# Design review: an antibody Fv against a cyanovirin-N domain-containing protein

The target is a cyanovirin-N domain-containing protein from Sphingomonadales.

Target sequence: MILSATGTVAQDRDRDDGYYGGMDLHLVCYGEGEKPNVQTVPIFHWSRRHHEFDTDYATVMSRRQFDSIVQIDIHGDEGHIWLPKKLIPPIHSGGQDGWWELHDLQVGYSEIHAKYRLNGLNKPKVKINRQTGHISVDGIEDFRGTCEEHNSGEQRRF

Starting Fv, numbered sequentially along each chain: VH: QVQLVQSGAEVKKPGASVKVSCKASGYTFTDYYIHWVRQAPGQGLEWMGYIDLNDGITSYHQNFKDRVTMTRDTSISTAYMELSRLRSDDTAVYYCARESLTAGEQGGMDIWGQGTTVTVSS VL: DIVMSQSPSSLSASVGDRVTITCKSSQSLYSDDVDMNFLAWYQQKPGKSPKLLIYWASTRASGVPDRFSGSGSGTDFTLTISSLQPEDFATYYCQQSSDGWTFGQGTKLEIK

Predicted complex (target, then binder):
């Protein structure tokens, strides 16, 4: 522990209330994704001018659920989330081979919090309960599941 | 009225840079990408890149990534494209066009600027 | 880049004709995740900026006349103008947005 004349131990100011040992985690999370489902459906209306039914189209929005996985990779203060294709919107930027950088990463004793960016309006939030292994990803595309890792602590799964 | 208004025509020498502006009105600026698309005389449309107007993140086509910079100023609803180290084959009309960031809204580049003619000649 | 090939390169037709323009991509534009094809059609009149006609292969943009329709899936797409009007003299472009953004080379539609 190194102290400087300008102040405090930097670790103390930046330290969360939690876990310090083994900041390296690789989690595989199994669960269910949910995403917007956009359909174009025919709409028929009577045309007085043509004396027939004309076809037009409407966009119908719903949500669709599917079995999925995500992966979480944490090394020190850096992290990445791996997303399957179904959890990556067609309109996105960034990412590498399904891996997206986690930012605002906070690894606490009981919870892990982070965010990632798929585009400027799609910035999902990640929460992981370290005791239960439950993960939630809340964004336009959602994910809920349970994570596993080999190095779980006595009171925590990881 | 939803519109994109671009800066006026430019004449440049090879090696110079050009910066084209694209001012938006009539809609929420930061809910969109702005794409930049150019068209050489008598030729088709060529996509150059986009800027995500919400957070300023860009993506450039490989052919331009070393020479193009796309920026925005949200306080005046204006996007910019700067192309450096100009060559004579950069002579073209340069368009800005918006595309929604929201999945399930309207797709495609639905509103285009009027175009900016850039002529590069020695 | 996904290559977009349009056919024909040019075509002449009379007012009232049914006109068909095709577009072929080097890779499928279909996404089974959202059941959509990421293909758009644009109209460009001389001296003007492009105008969006069709997005997601078959959805007409706001304000586009009923005579314009899009169809197709995967790699093969068609723009149809059911009854050609004088104002439809233009160049038409397809454009994919499945992997990046790529335009076709254009189809010039001339009035006989």
């Amino acid at each position: 522990m190194i102290l400087s004349a300008t102040g405090t131990v930097a670790q103390d100011r930046d330290r969360d209330d939690g876990y310090y040992g083994g900041m390296d985690l690789h989690l595989v999370c199994y669960g269910e994704g949910e995403k917007p489902n956009v359909q174009t459906v025919p709409i028929f209306h009577w045309s007085r001018r043509h004396h027939e039914f004309d076809t037009d189209y409407a966009t119908v929005m719903s949500r669709r659920q599917f079995d999925s996985i995500v992966q979480i990779d944490i090394h020190g203060d850096e992290g990445h989330i791996w997303l399957p294709k179904k959890l990556i919107p067609p309109i996105h930027s960034g990412g590498q081979d399904g891996w997206w950088e986690l930012h605002d990463l906070q690894v606490g004793y009981s919870e892990i919090h982070a965010k990632y960016r798929l585009n400027g309006l799609n910035k999902p939030k990640v929460k992981i309960n370290r005791q239960t292994g439950h993960i939630s990803v809340d964004g336009i595309e959602d994910f809920r599941g349970t994570c596993e890792e080999h190095n779980s602590g006595e009171q925590r799964r990881f | 009225q939803v519109q994109l208004v671009q800066s006026g025509a430019e004449v440049k020498k090879p090696g110079a840079s050009v910066k084209v502006s694209c001012k938006a009105s009539g809609y929420t600026f930061t809910d969109y990408y702005i794409h930049w698309v150019r068209q050489a005389p008598g030729q088709g449309l060529e996509w150059m890149g986009y800027i995500d107007l919400n957070d300023g993140i860009t993506s450039y086509h490989q052919n331009f990534k070393d020479r193009v910079t796309m920026t925005r100023d949200t306080s005046i609803s204006t996007a910019y494209m700067e192309l450096s180290r100009l060559r004579s084959d950069d002579t073209a009309v340069y368009y800005c066009a918006r595309e929604s960031l929201t999945a399930g809204e309207q797709g495609g580049m639905d509103i285009w600027g009027q175009g900016t003619t850039v002529t590069v000649s020695s | 880049d996904i290559v977009m090939s349009q056919s024909p390169s040019s075509l002449s037709a009379s007012v009232g004709d049914r006109v068909t323009i095709t577009c072929k991509s080097s890779q499928s534009l279909y996404s089974d995740d959202v059941d959509m094809n990421f293909l758009a059609w644009y109209q460009q009149k001389p001296g003007k900026s492009p105008k969006l006609l069709i997005y997601w292969a078959s959805t007409r943009a706001s304000g586009v006349p009923d005579r314009f329709s899009g169809s197709g899936s995967g790699t093969d797409f068609t723009l149809t103008i059911s009854s050609l009007q004088p104002e439809d003299f233009a160049t038409y472009y397809c454009q994919q947005s499945s992997d990046g953004w790529t335009f076709g080379q254009g189809t010039k539609l001339e009035i006989k």

Every structure and binding outcome here comes from prediction, and nothing has been measured.

## Trial 1: heavy-chain Gly108Glu

Gly108Glu puts an acidic side chain into CDR-H3 of the starting Fv, the initial working design. That Fv has no reliable placement on the target, so the glycine's contacts are unknown. Predicted binding is weaker, and the glycine stays. The variant cannot be placed reliably either, leaving no contacts to explain the loss.

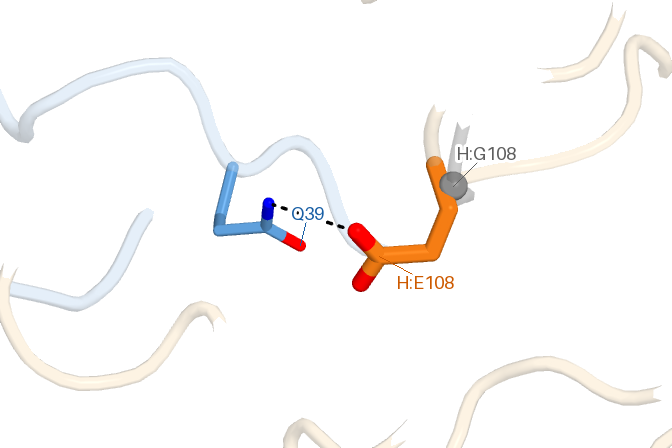
Heavy-chain Gly108Glu near target Gln39, with the previous binder overlaid on the new pose, the old residue gray, the new one orange and the target blue. In every panel, a dashed line is a polar contact in that particular model; the discussion ignores those that don't recur across predictions.

## Trial 2: heavy-chain Gly104Phe

Gly104Phe gives an aromatic ring to another CDR-H3 glycine whose partners are unknown. Predicted binding is about the same, and the mutation is set aside. The pose remains uncertain, so this says little about the ring's surroundings.

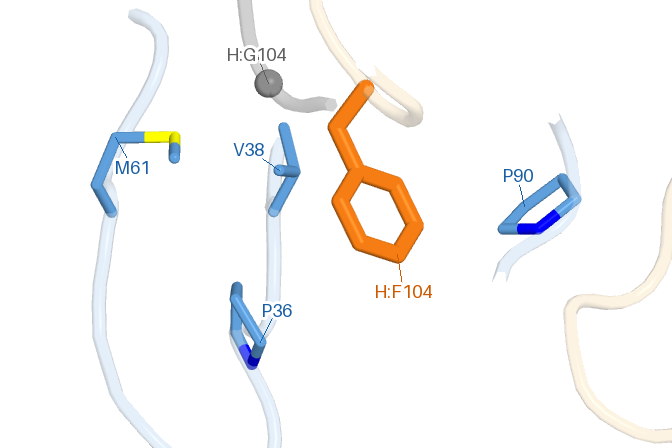
Heavy-chain Gly104Phe with target Pro36, Val38, Met61 and Pro90.

## Trial 3: light-chain Asp33Leu

In CDR-L1, Asp33Leu exchanges an acid with no assignable contacts for a hydrophobic side chain of similar shape. The variant is predicted to bind worse and is dropped. Without a dependable pose for either design, the cause is unclear.

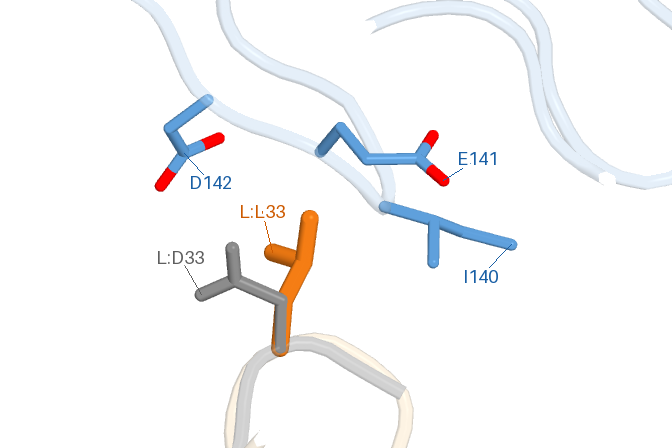
Light-chain Asp33Leu near target Ile140, Glu141 and Asp142, with the previous binder overlaid on the new pose.

## Trial 4: heavy-chain Leu101Asp + light-chain Asp35Glu

Leu101Asp makes a hydrophobic CDR-H3 position acidic, while Asp35Glu lengthens an acid in CDR-L1. Neither original residue has known partners. The pair is predicted to weaken binding and is not kept. The placement is still unsettled, and the loss cannot be assigned to either mutation.

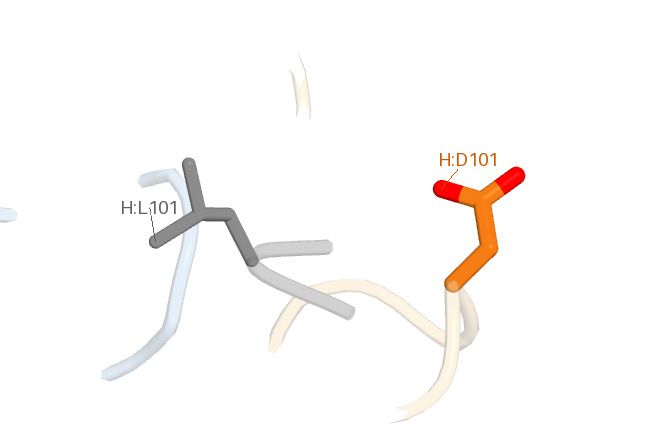
Heavy-chain Leu101Asp, with the previous binder overlaid on the new pose and no target residue near enough to draw.

## Trial 5: light-chain Phe38Leu

Phe38Leu replaces a CDR-L1 ring, its contacts likewise unknown, with a smaller aliphatic group. Predicted binding is stronger, and this variant becomes the working design. The Fv now has a credible pose, with light-chain Leu38 resting against target Pro90. Proline offers a compact nonpolar surface, and leucine plausibly fits beside it more easily than a bulky, rigid phenyl ring.

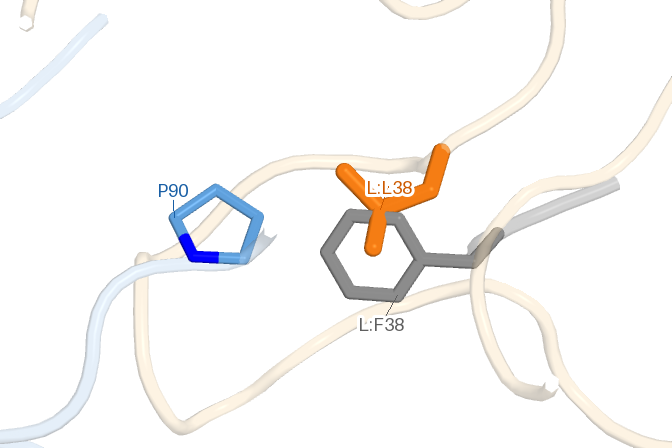
Light-chain Phe38Leu beside target Pro90.

## Trial 6: light-chain Leu38Ile

Leu38Ile swaps the leucine lying against target Pro90 for its isomer. The variant is predicted to bind far worse, so leucine stays. The pose becomes unreliable again. Isoleucine is similarly hydrophobic but branches closer to the backbone. Since leucine outperforms both it and phenylalanine, this position appears to select for shape.

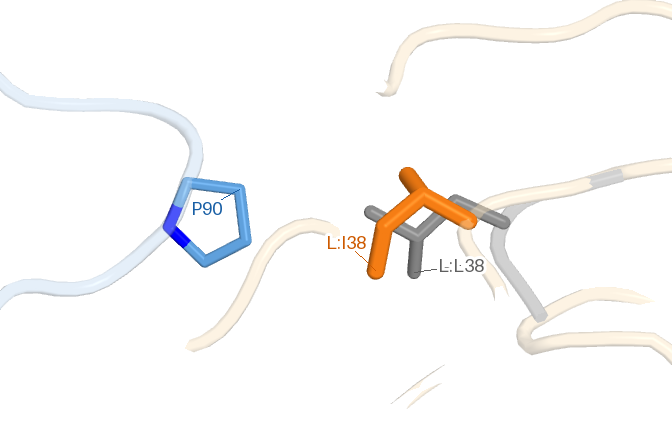
Light-chain Leu38Ile beside target Pro90.

## Trial 7: heavy-chain Asp55Gln + light-chain Trp101Tyr

Asp55Gln neutralizes a CDR-H2 acid that forms a salt bridge with target Arg117. Trp101Tyr shrinks a CDR-L3 residue that has no consistent contact with the target. Predicted binding is much weaker, and both are discarded.

The variant cannot be placed with confidence. Losing the charge pair is a plausible cause, but the tryptophan could also support the Fv's own loops, and the trial does not separate these effects.

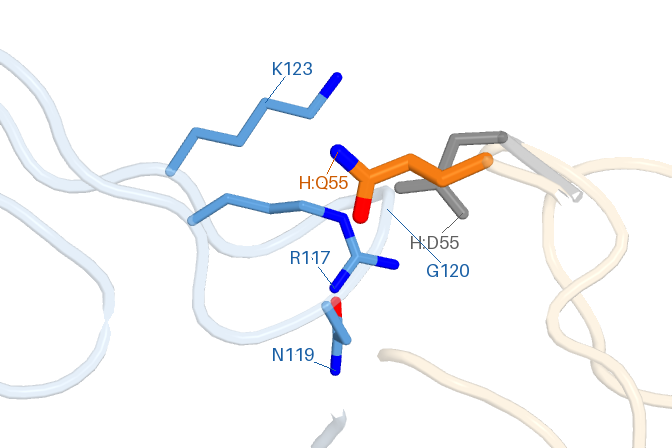
Heavy-chain Asp55Gln with target Arg117, Asn119, Gly120 and Lys123, the variant overlaid on the earlier pose.

## Trial 8: heavy-chain Tyr50Pro + heavy-chain Ile57Met + light-chain Asp32Asn

In CDR-H2, Tyr50Pro replaces a residue that grazes target Ser93, and Ile57Met one that leans on target Arg117. In CDR-L1, Asp32Asn neutralizes an acid just within reach of target Lys35 and Lys86. Together they are predicted to weaken binding greatly, and the working design stands.

No dependable pose remains. Proline restricts the backbone and removes its amide hydrogen, which might distort CDR-H2, though any of the mutations could contribute.

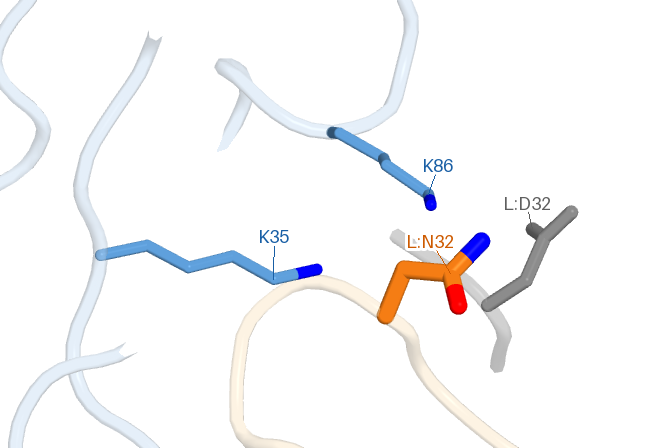
Light-chain Asp32Asn with target Lys35 and Lys86, the variant overlaid on the earlier pose.

## Trial 9: light-chain Asp32Asn

Asp32Asn now comes alone, changing the acid that brushes target Lys35 and Lys86 into an amide. Predicted binding is weaker, and the mutation is dropped. The placement again turns uncertain, which such marginal contacts do not readily explain. The loss is smaller than in trial 8, suggesting that one or both heavy-chain mutations added to the harm there.

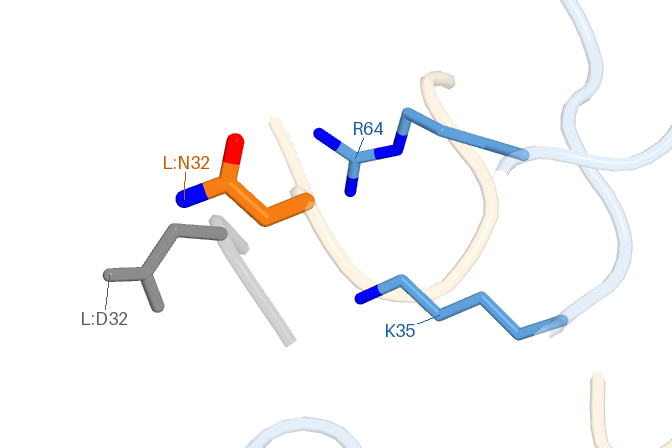
Light-chain Asp32Asn with target Lys35 and Arg64.

## Trial 10: light-chain Trp56Leu + Ser58Ile

Both mutations lie in CDR-L2, where Trp56 rests on target Val38 and Ser58 has no lasting target contact. The variant is predicted to bind worse and is not adopted. Its pose is too uncertain to show new contacts. Leucine may cover the valine less well than a broad indole ring, but an effect of Ser58Ile cannot be excluded.

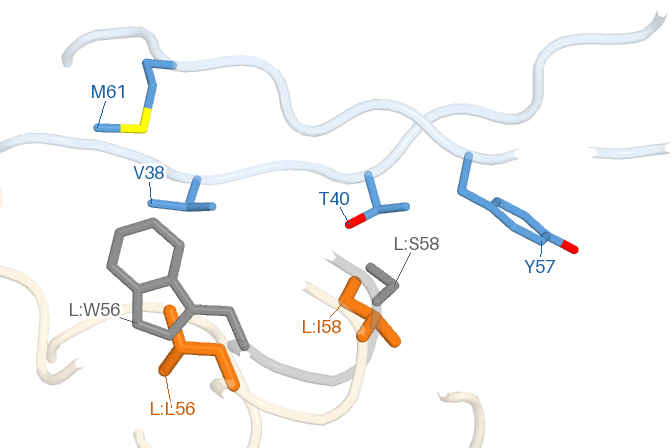
Light-chain Trp56Leu + Ser58Ile with target Val38, Thr40, Tyr57 and Met61.

## Trial 11: light-chain Asp33Tyr

Asp33Tyr places a large, polar aromatic in CDR-L1, where the aspartate only skims target Lys35, Lys85, Lys86 and Ile88. Predicted binding is far stronger, and the mutation joins light-chain Phe38Leu in the working design.

The tyrosine nestles against target Pro36, Leu87, Ile88, Pro89, Pro90 and Glu141. It hydrogen-bonds to that glutamate and makes a backbone hydrogen bond to target Lys35. The ring probably suits this proline-rich surface, while the hydroxyl can satisfy an acid that aspartate would repel. Leucine in trial 3 offered neither ring nor hydroxyl, although it was tried in a different background.

The pose also shifts, so the gain may not be wholly local. Target Asn119 gains packing and a hydrogen bond from heavy-chain Tyr33, plus a backbone hydrogen bond from heavy-chain Ala103. Heavy-chain Leu101 loses its packing against target Asn119 and Leu121.

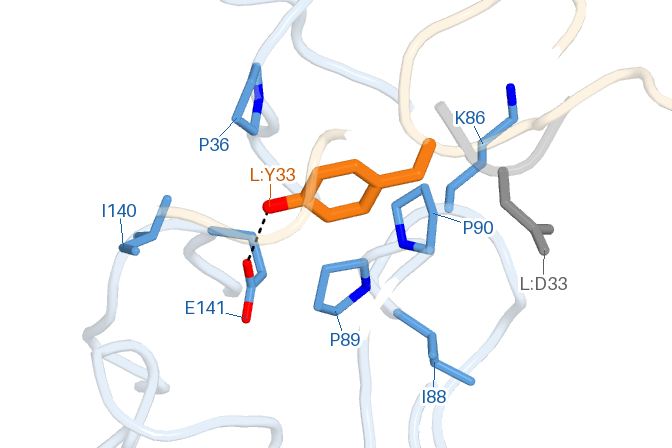
Light-chain Asp33Tyr with target Pro36, Lys86, Ile88, Pro89, Pro90, Ile140 and Glu141.

## Trial 12: heavy-chain Gly104Phe + light-chain Asp35Glu

Gly104Phe replaces a CDR-H3 glycine whose backbone now hydrogen-bonds to that of target Ile91. Asp35Glu extends a CDR-L1 acid that forms a salt bridge with target Lys35. The pair is predicted to strengthen binding, and both are carried forward.

The phenylalanine trades the backbone bond for nonpolar contact with target Pro36, Met61 and Ile140. The glutamate forms salt bridges with target Lys35, Arg64 and Lys86 and also lies against the arginine. Heavy-chain Leu101 returns to target Asn119 and Leu121, adding a backbone hydrogen bond to the former. Heavy-chain Tyr33 lets go of that asparagine, and heavy-chain Tyr50 stops packing against target Ile91.

Added hydrophobic burial and a longer reach toward basic residues could each help. Neither mutation brought a gain in its earlier setting (trials 2 and 4), so any benefit probably depends on the surrounding residues.

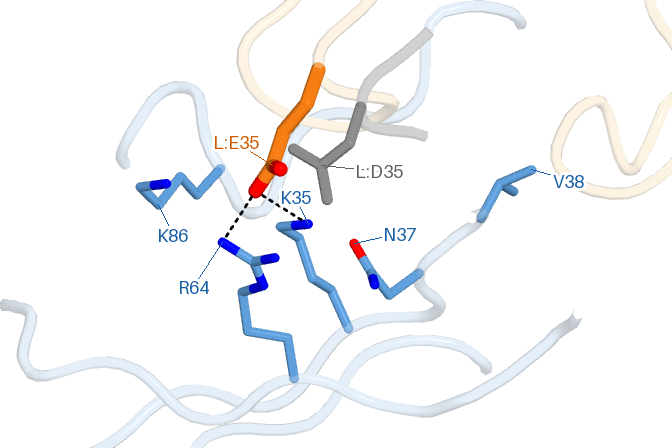
Light-chain Asp35Glu with target Lys35, Asn37, Val38, Arg64 and Lys86.

## Trial 13: heavy-chain Tyr33Asn + light-chain Asp32Ile + light-chain Ser97Met

Tyr33Asn removes a CDR-H1 ring that sits against target Ile91. Asp32Ile replaces the CDR-L1 acid now lying along target Lys85 and Lys86, and Ser97Met enlarges a CDR-L3 residue that grazes target Pro90. The variant is predicted to bind better and becomes the working design.

The asparagine only brushes target Ile91, the isoleucine keeps both lysine contacts, and the methionine has no consistent target partner. Heavy-chain Tyr50 gains a hydrogen bond to the backbone of target His92. Light-chain Glu35 loses its bridge to target Lys35, and light-chain Trp56 leaves target Val38. These mixed changes do not clearly explain the gain or single out a mutation.

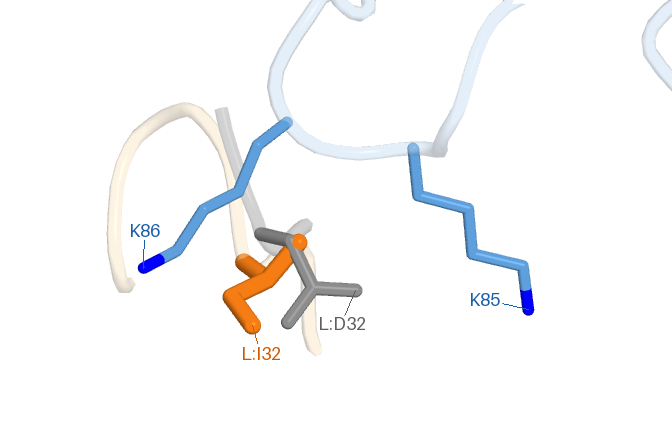
Light-chain Asp32Ile with target Lys85 and Lys86.

## Trial 14: light-chain Ile32Glu

Ile32Glu returns a negative charge to the CDR-L1 position resting on target Lys85 and Lys86. Predicted binding is essentially unchanged, so isoleucine stays.

The glutamate touches the same lysines without forming a salt bridge. Target Lys35 regains its bridge to light-chain Glu35 but loses packing with light-chain Tyr33. In this pose, position 32 seems to tolerate either a charged or a nonpolar side chain, which leaves the earlier loss with asparagine unexplained.

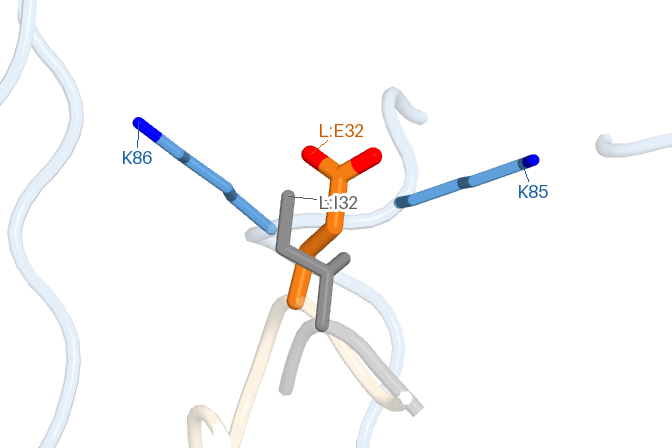
Light-chain Ile32Glu with target Lys85 and Lys86.

## Trial 15: heavy-chain Tyr50Arg

Tyr50Arg brings a positive charge into CDR-H2, where the tyrosine hydrogen-bonds to target Ser93 and the backbone of target His92. The mutation is predicted to weaken binding and is not kept.

Arginine preserves only the backbone bond, and heavy-chain Asp55 loses its salt bridge to target Lys123. Light-chain Glu35 and Trp56 regain their contacts with target Lys35 and Val38, respectively, but apparently do not compensate. Tyrosine's rigid ring may position a hydrogen-bonding group better than flexible arginine, while the proline of trial 8 has no such group.

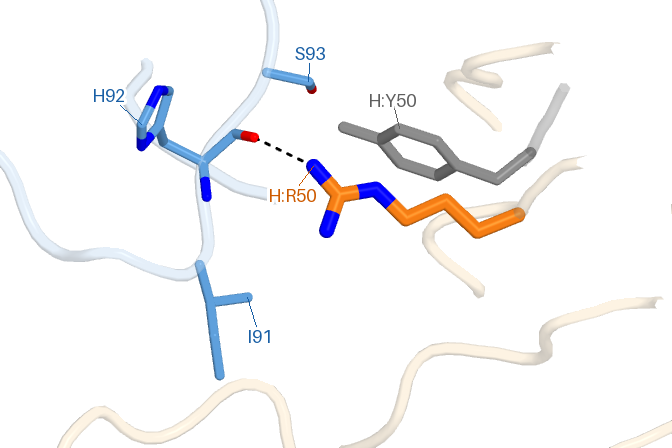
Heavy-chain Tyr50Arg with target Ile91, His92 and Ser93.

## Trial 16: heavy-chain Asn54His + heavy-chain Ser100Ala + light-chain Val34Met

Asn54His changes a CDR-H2 residue lying against target Gly120 and Leu121. Ser100Ala trims a CDR-H3 residue that skims target Ile91, and Val34Met lengthens a CDR-L1 residue resting on target Pro90. Predicted binding stays about level, and none is adopted. Each new residue keeps its predecessor's contacts, suggesting some tolerance at these positions, although opposing effects could cancel.

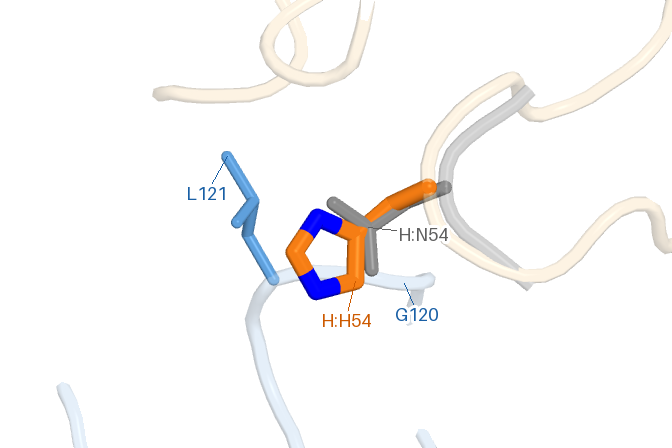
Heavy-chain Asn54His with target Gly120 and Leu121.

## The final design and what the predictions favor

The best design is the one from trial 13, predicted to bind far better than the starting Fv. It carries heavy-chain Tyr33Asn + Gly104Phe and light-chain Asp32Ile + Asp33Tyr + Asp35Glu + Phe38Leu + Ser97Met.

Final sequence: VH: QVQLVQSGAEVKKPGASVKVSCKASGYTFTDYNIHWVRQAPGQGLEWMGYIDLNDGITSYHQNFKDRVTMTRDTSISTAYMELSRLRSDDTAVYYCARESLTAFEQGGMDIWGQGTTVTVSS VL: DIVMSQSPSSLSASVGDRVTITCKSSQSLYSIYVEMNLLAWYQQKPGKSPKLLIYWASTRASGVPDRFSGSGSGTDFTLTISSLQPEDFATYYCQQMSDGWTFGQGTKLEIK

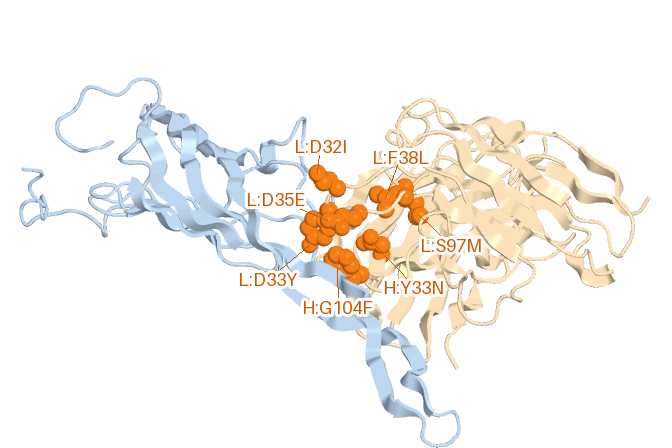
The final complex, with the target pale blue, the binder pale orange and side chains that differ from the start as orange spheres.

The predictions favor well-fitted packing around the target loop from Ile88 to Ile91. The clearest evidence is for light-chain Leu38 against target Pro90, and for light-chain Tyr33, which covers the loop and hydrogen-bonds to target Glu141. Light-chain Val34 and heavy-chain Glu99 and Ala103 also touch this loop. Nearby, heavy-chain Phe104 lies over target Pro36, Asn37, Val38 and Met61, and light-chain Glu35 pairs with target Arg64. That aromatic and that longer acid are supported only as a pair.

Along target Arg117 to Lys123, the modelled interface combines charge pairing with nonpolar contact. Heavy-chain Asp52 and Asp55 bridge to the arginine, with Asp55 also reaching the lysine. Heavy-chain Ile57 lies against the arginine, and heavy-chain Leu101 against target Asn119 and Leu121. At target His92 and Ser93, the predictions prefer the hydrogen bonds of heavy-chain Tyr50.

In the backgrounds tried, the predictions disfavor isoleucine or phenylalanine at light-chain 38, leucine or aspartate at light-chain 33, asparagine at light-chain 32, arginine at heavy-chain 50 and glutamate at heavy-chain 108. On the less direct evidence of combined mutations, they also argue against proline at heavy-chain 50, neutralizing heavy-chain Asp55, making heavy-chain Leu101 acidic or shrinking light-chain Trp56.